# Shaping a minibinder against 6-carboxy-5,6,7,8-tetrahydropterin synthase

The target was 6-carboxy-5,6,7,8-tetrahydropterin synthase.

Target sequence: MKICIDGWKSGLTFSSAHFLPDYSNCSRLHGHTYAVHVVIEGEVSSGILIDFRIVKEKIREIIGKIDHKVIISSEGMLEIKKGKEIEIRYKDRRYVIPEEDCVLLPIFSSSAENLATYILDEFLKLIDKKNIRKIEIGVDEGYGQGAWAKWEK

Starting binder: GALRSAPSAVIEVELDPLQTRTFRDRDGRTWELLYRATPRQNGDEKTYRIGVQVWLDGEDPSPATPPTVPESAESATVEAAGFRFTFRIRRQ

The predicted pose of the binder on its target:
């Protein structure tokens, strides 16, 4: 059995700012509206594979912590100094942003690939996987561009 | 084994530090890799995730999905810029 949830159609979206060091124009602070797609494969148990409402609720819980924030990748190339403000340094660039406007994610960079992997990790903590064989999380940066992360039992 | 026109490099990775490698392939292309292996907990399983950023000839970086491997794994692979990189995990 396979279920698919389209993040755009289901409203599994969030808006955040970020920057990707050394990515030409994307190295400047900018924002996207993102969508989160979910594909789950496994065996039916008691008539269902997994409740769509539970899947959507758990994804909304994860992305709600990211929505309207500046995403800071804390386990990659950025030098980060925490305090009442978050100071971020990379080469000749420096940013100082109020702590409450940031979300520090344990990721290497804030690319769609790393965000998909992060969201998948958090989702795996929140669901019962007994009858589930495979989970894929897709993250789009606006329409037509995205990356996917996969878990298999 | 036989060399291919595309690079297939084995890269040593220590756990936790941010690391770099630069090399030139047989076609004269210059590669730069910035990478970091960080611990993760996946339920009861301890794993590592390898974040990678790859530059080819000083152009914008290529996207890469960070692999997650079990704590016992000796290597991991990353595909970026149409090439496969093998990371050998050093435990010190």
């Amino acid at each position: 059995m396979k279920i698919c949830i389209d993040g755009w159609k289901s409203g599994l979206t969030f808006s955040s700012a970020h920057f990707l060091p050394d990515y030409s124009n994307c190295s400047r602070l900018h924002g996207h509206t993102y969508a989160v797609h979910v594909v789950i494969e496994g065996e039916v148990s008691s008539g269902i594979l997994i409740d769509f409402r539970i899947v959507k609720e758990k994804i909304r819980e994860i992305i709600g912590k990211i929505d309207h924030k500046v995403i800071i990748s804390s386990e990659g190339m950025l030098e980060i100094k925490k305090g009442k403000e978050i100071e971020i340094r990379y080469k000749d660039r420096r940013y100082v942003i109020p702590e409450e406007d940031c979300v520090l994610l344990p990721i290497f960079s804030s690319s769609a690939e790393n965000l998909a992997t992060y969201i998948l990790d958090e989702f795996l903590k929140l669901i019962d996987k007994k009858n589930i064989r495979k989970i894929e999380i897709g993250v789009d940066e606006g329409y037509g561009q995205g990356a996917w992360a996969k878990w298999e039992k | 084994g036989a060399l291919r026109s595309a690079p297939s490099a084995v890269i040593e990775v220590e756990l936790d530090p941010l690391q770099t490698r630069t090399f030139r392939d047989r076609d004269g292309r210059t590669w730069e890799l910035l990478y970091r292996a960080t611990p993760r907990q996946n339920g009861d399983e301890k794993t590592y995730r390898i974040g990678v950023q790859v530059w080819l000839d000083g152009e914008d970086p290529s996207p890469a999905t960070p692999p997650t491997v079990p704590e016992s794994a000796e290597s991991a692979t990353v595909e970026a810029a149409g090439f496969r990189f093998t990371f050998r995990i050093r435990r010190q």

All structures and outcomes here were computed from models of the binding interface, not measured.

## The binder's loops

Introduced into the binder, L18H/D60Y gave a lower predicted affinity, so the starting design stayed the running best. Binder Leu18 had rested against target Gly76, Met77 and Phe108. Histidine hydrogen-bonded to the backbone of target Glu75 and Gly76 but left both hydrophobic side chains. Binder Tyr60 still touched target Ser24, but lacked aspartate's hydrogen bonds to it and its contact with target Tyr23. Either replacement could explain the loss.

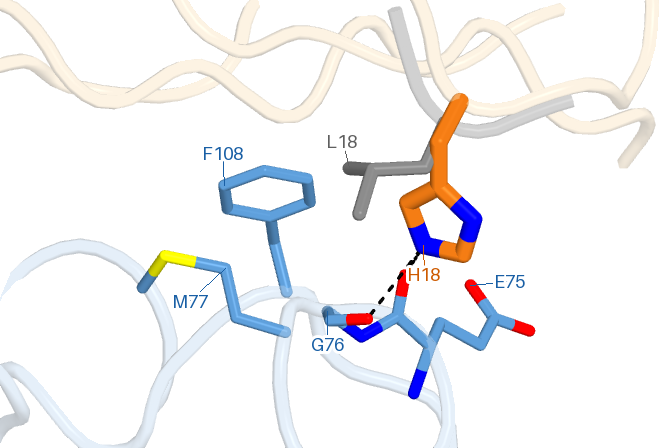
L18H, with the old side chain in gray, the new one in orange, and target Glu75, Gly76, Met77 and Phe108 in blue. These views use one predicted model apiece and draw its polar contacts as dashes; the text counts only contacts that most of the models share.

The P61W variant's modelled affinity, compared with that of the running best, was much lower. Binder Pro61 had nestled against target Asp22 and Tyr23, and with tryptophan the binder could not be reliably placed. Proline's compact, rigid ring may shape this loop to fit.

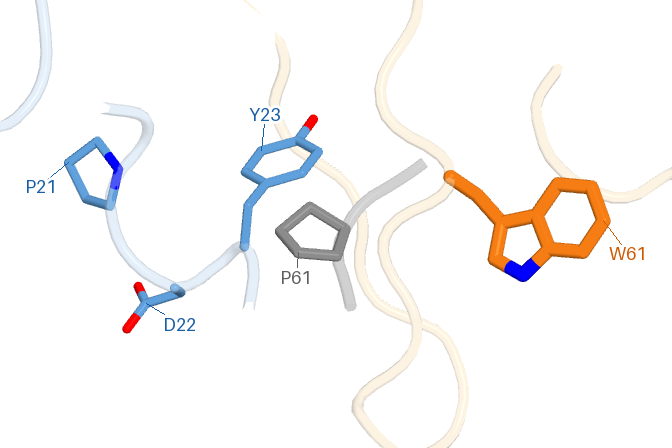
P61W laid onto the earlier design's pose, beside target Pro21, Asp22 and Tyr23.

S62Q was a predicted improvement and became the running best. Binder Ser62 had only grazed target Tyr23, and glutamine found no lasting partner. Elsewhere, binder Arg36 gained packing against target Gly76, while binder Asp60 lost its packing against target Ser24. These shifts do not clearly explain the gain.

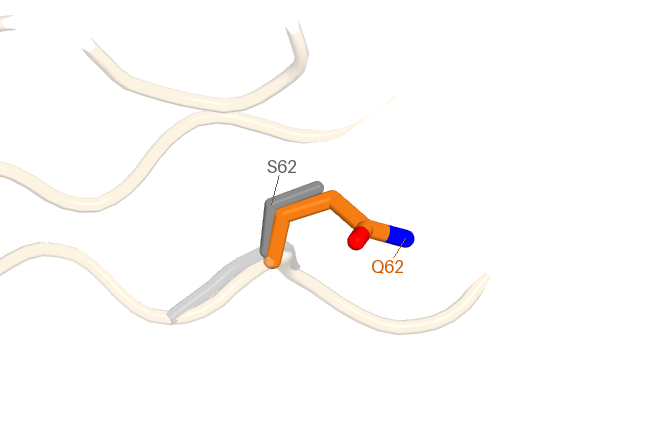
S62Q, with no target residue near enough to be drawn.

## The strands and their neighboring loop

With G51S/W55Y present, the binder's hold was predicted to loosen sharply, and the pair was dropped. Binder Ser51 pressed on target Phe108, which glycine had scarcely reached, while binder Tyr55 kept tryptophan's contact with target Asp22. Between them, binder Gln53 lost its hydrogen bond to the backbone of target Pro21. The strand may have sat less well, though neither replacement can be singled out.

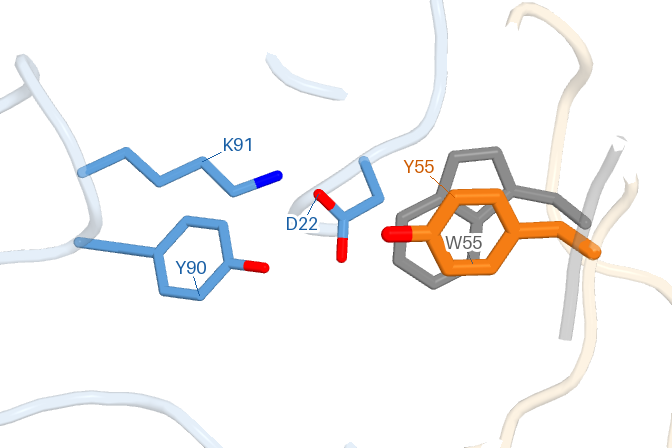
W55Y with target Asp22, Tyr90 and Lys91.

After T38G/E59D, the binder showed a large loss in computed affinity relative to the running best. Glycine removed binder Thr38's contact with target Glu75, and shortening binder Glu59 ended a faint touch on target Asp22. Binder Gln53 also lost a hydrogen bond to target Asp22 and its contact with target Phe108. Glycine tends to destabilize strands, which may have contributed.

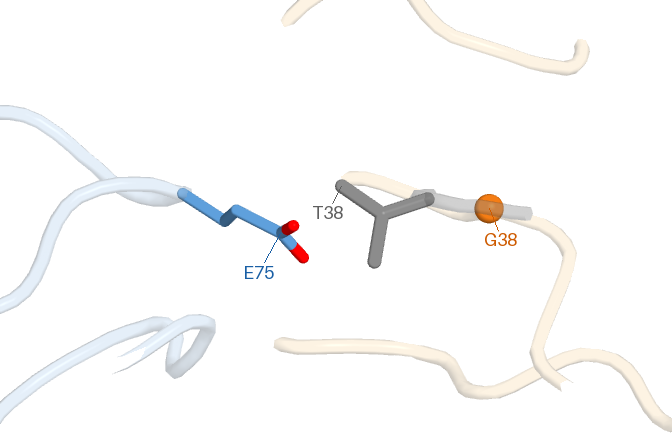
T38G beside target Glu75.

Introducing Y35L/Q62E compromised predicted affinity, so Tyr35 and Gln62 stayed. Binder position 35 only brushed target Phe108 with either side chain, and position 62 remained without a steady partner. The contacts leave this decline unexplained.

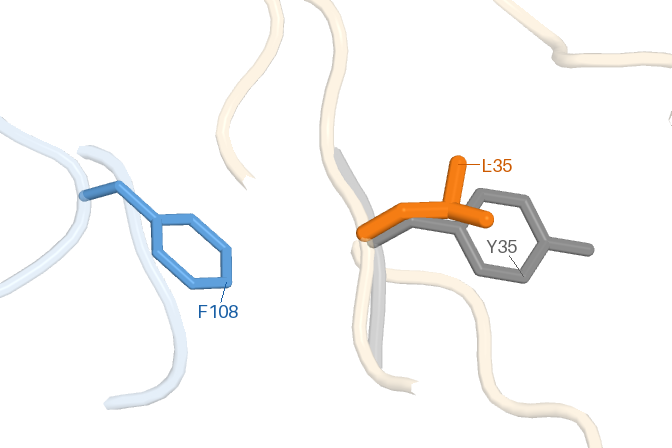
Y35L near target Phe108.

The R40Y/Q62I variant's affinity appeared far lower in the model than that of the running best. Binder Arg40 had formed a salt bridge with target Glu75 and a hydrogen bond to the backbone of target Pro106. Tyrosine traded these for packing against target Asp121 and a hydrogen bond to target Glu122, while binder Ile62 just skimmed target Tyr23. Losing the positive charge is a plausible cause, although R40Y was not tried alone.

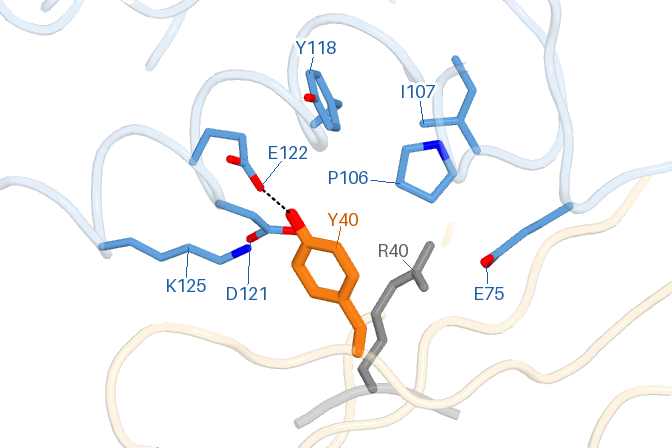
R40Y among target residues including Glu75, Pro106, Asp121 and Glu122.

For Q53F/D60E, the prediction was a severe impairment, and neither replacement was kept. Binder Gln53 had done two jobs, lying against target Met77 and Phe108 while hydrogen-bonding to target Asp22 and the Pro21 backbone. Phenylalanine kept the packing and added target Ser109, but its ring could not supply those bonds. Binder Glu60, one carbon longer than aspartate, lost hold of target Tyr23 and Ser24, suggesting that charge alone is not enough there.

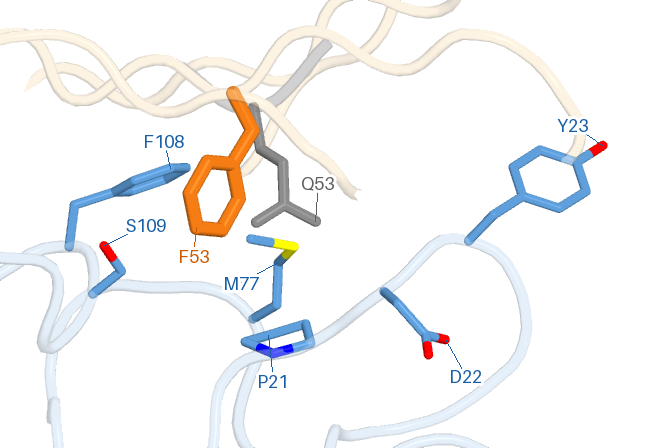
Q53F with target Pro21, Asp22, Tyr23, Met77, Phe108 and Ser109.

With V52D in place, the binder's grip was expected to weaken greatly, and the variant was set aside. Binder Val52 had made only glancing contact with target Phe108, yet aspartate left no dependable binding arrangement. Side chains alternate sides along a strand, so with binder Gln53 facing the target, position 52 probably points into the binder's own fold, where a charge would be costly.

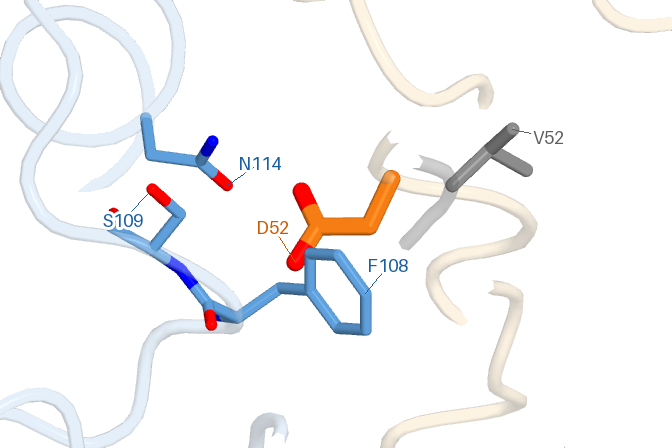
V52D laid onto the earlier design's pose, near target Phe108, Ser109 and Asn114.

After R49Y/P61E, predicted affinity fell far below that of the running best. Binder Tyr49 kept arginine's contact with target Thr117 but gave up the salt bridge to target Asp121. Binder Glu61 stayed against target Asp22 and added a hydrogen bond between their backbones, but lost proline's contact with target Tyr23. New contacts elsewhere, including a hydrogen bond from binder Glu45 to target Trp151, apparently did not compensate.

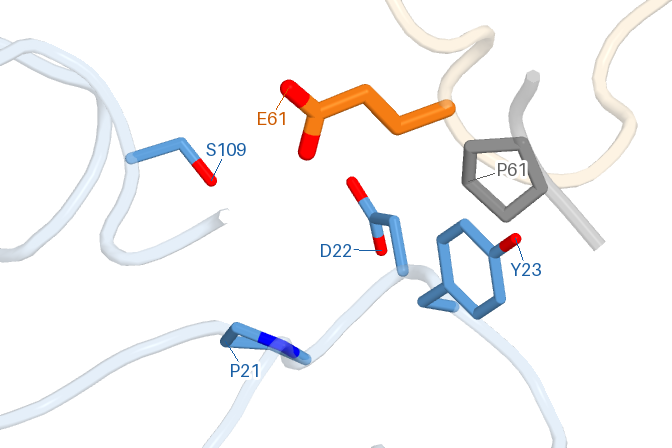
P61E with target Pro21, Asp22, Tyr23 and Ser109.

Introduced alone, R36E badly compromised computed affinity and was discarded. Binder Arg36 had stretched across target Glu75, Gly76 and Phe108, hydrogen-bonding to that glycine's backbone. With glutamate, the binder's position became uncertain. The shorter, negative side chain probably lost that reach and repelled target Glu75.

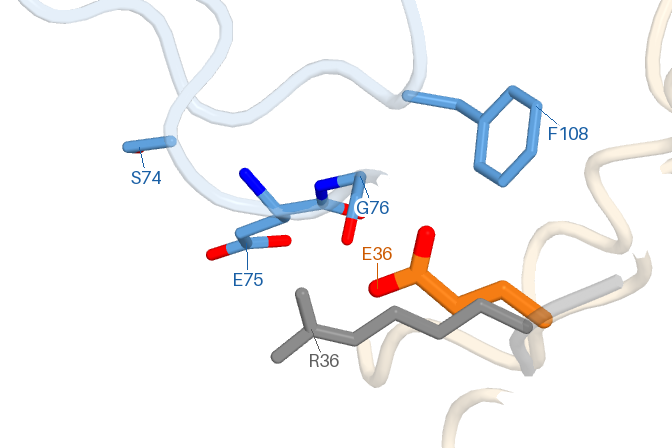
R36E laid onto the earlier design's pose, beside target Ser74, Glu75, Gly76 and Phe108.

Compared with the running best, the W55V/A64E variant had lower predicted affinity. Valine lost binder Trp55's contact with target Asp22, presumably for lack of reach, and binder Glu64 lost alanine's light touch on target Glu113 and Asn114. The salt bridge from binder Arg40 to target Glu75 also disappeared, so the cost may have been spread across the interface.

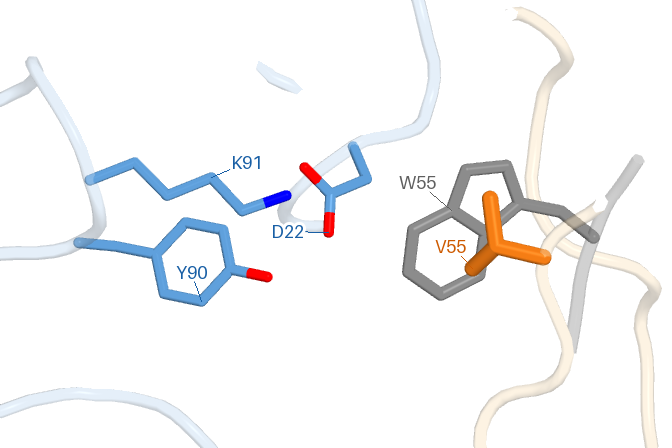
W55V with target Asp22, Tyr90 and Lys91.

## Around target Glu75, Phe108 and Asp22

R40K/V52W was a large predicted improvement, and both replacements joined S62Q in the running best. Binder Lys40 preserved arginine's salt bridge with target Glu75 and its hydrogen bond to the backbone of target Pro106. Binder Trp52, like valine, hardly met target Phe108, while binder Thr38 gained a hydrogen bond to target Glu75. Lysine may have left room for that bond, or tryptophan may have filled out the binder's fold. Their contributions cannot be separated.

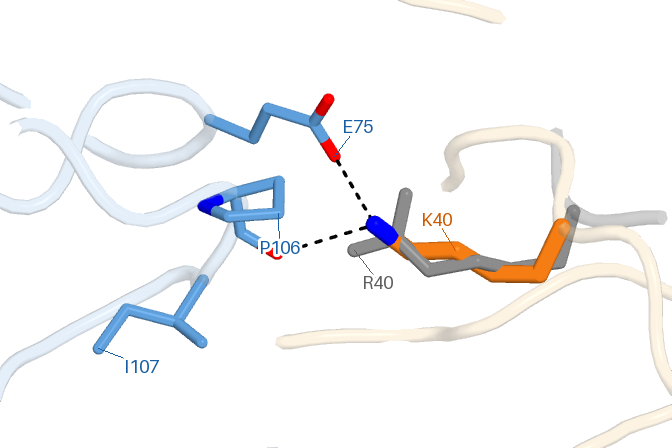
R40K with target Glu75, Pro106 and Ile107.

With Q53F/P61V present, the modelled hold loosened greatly, leaving the running best unchanged. Binder Phe53 again lay against target Met77, Phe108 and Ser109 without glutamine's hydrogen bonds. Binder Val61 lost proline's contacts with target Asp22 and Tyr23, and binder Asp60 lost its hydrogen bonds to target Ser24. Together, the replacements seem to have undone much of the attachment to this target loop.

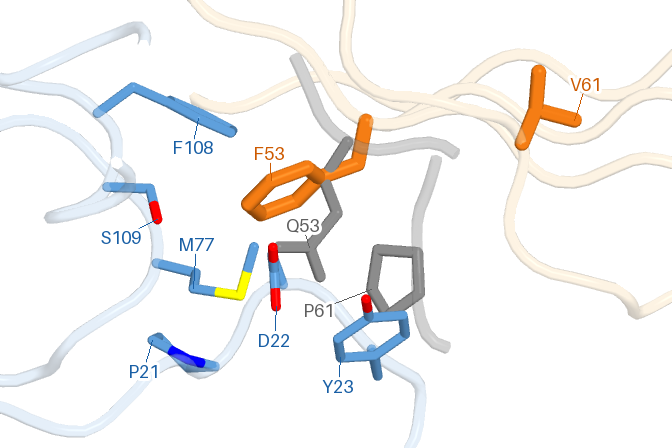
Q53F/P61V with target Pro21, Asp22, Tyr23, Met77, Phe108 and Ser109.

After E32I/Q53R, the binder showed a steep loss in predicted affinity relative to the running best. Binder Glu32 had only grazed target Lys91, whereas binder Gln53 had linked target Pro21, Asp22, Met77 and Phe108. The variant yielded no trustworthy complex to inspect. Arginine may be too long for glutamine's niche, but E32I could also have contributed.

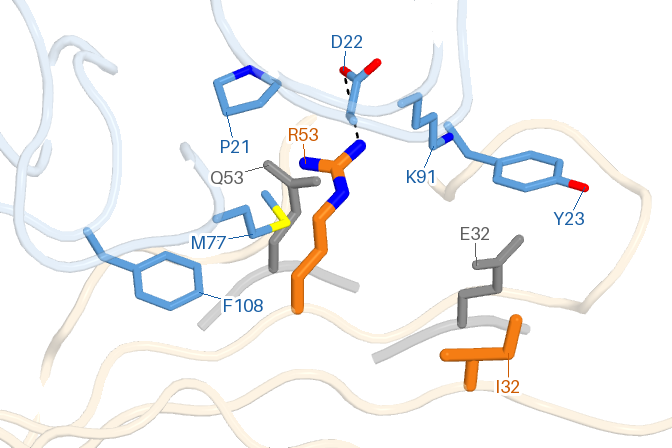
E32I/Q53R with target Pro21, Asp22, Tyr23, Met77, Lys91 and Phe108.

## The interface as a whole

The best design overall carried R40K/V52W/S62Q. Its interface was confidently modelled, and it was predicted to bind far better than the start.

Final binder: GALRSAPSAVIEVELDPLQTRTFRDRDGRTWELLYRATPKQNGDEKTYRIGWQVWLDGEDPQPATPPTVPESAESATVEAAGFRFTFRIRRQ

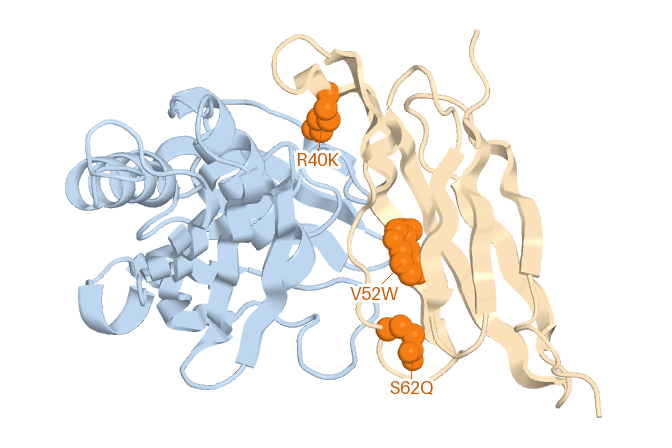
The final complex, with the target in pale blue, the binder in pale orange and the side chains changed by R40K/V52W/S62Q as orange spheres.

The predictions favor a binder that surrounds target Glu75 with positive charge and hydrogen-bond donors, here Arg36, Thr38 and Lys40, and offers target Asp121 another positive side chain, Arg49. They favor hydrophobic cover for the target's Met77 and Phe108 patch, supplied by binder Leu18 and Leu34.

Along the target loop from Pro21 to Ser24, the preference appears to be for precise fit: binder Gln53 to pack and hydrogen-bond at once, a broad Trp55, a short Asp60 and a rigid Pro61. Binder Pro66 adds packing against the target helix at Glu113, Asn114 and Thr117. Binder positions with little target contact matter too, with glutamine favored at 62 and a hydrophobic residue at 52.

The clearest things to avoid in the binder are negative charge at 36 or 52 and tryptophan at 61. Paired replacements also argue, less directly, against trading its salt bridges and hydrogen bonds for aromatic bulk.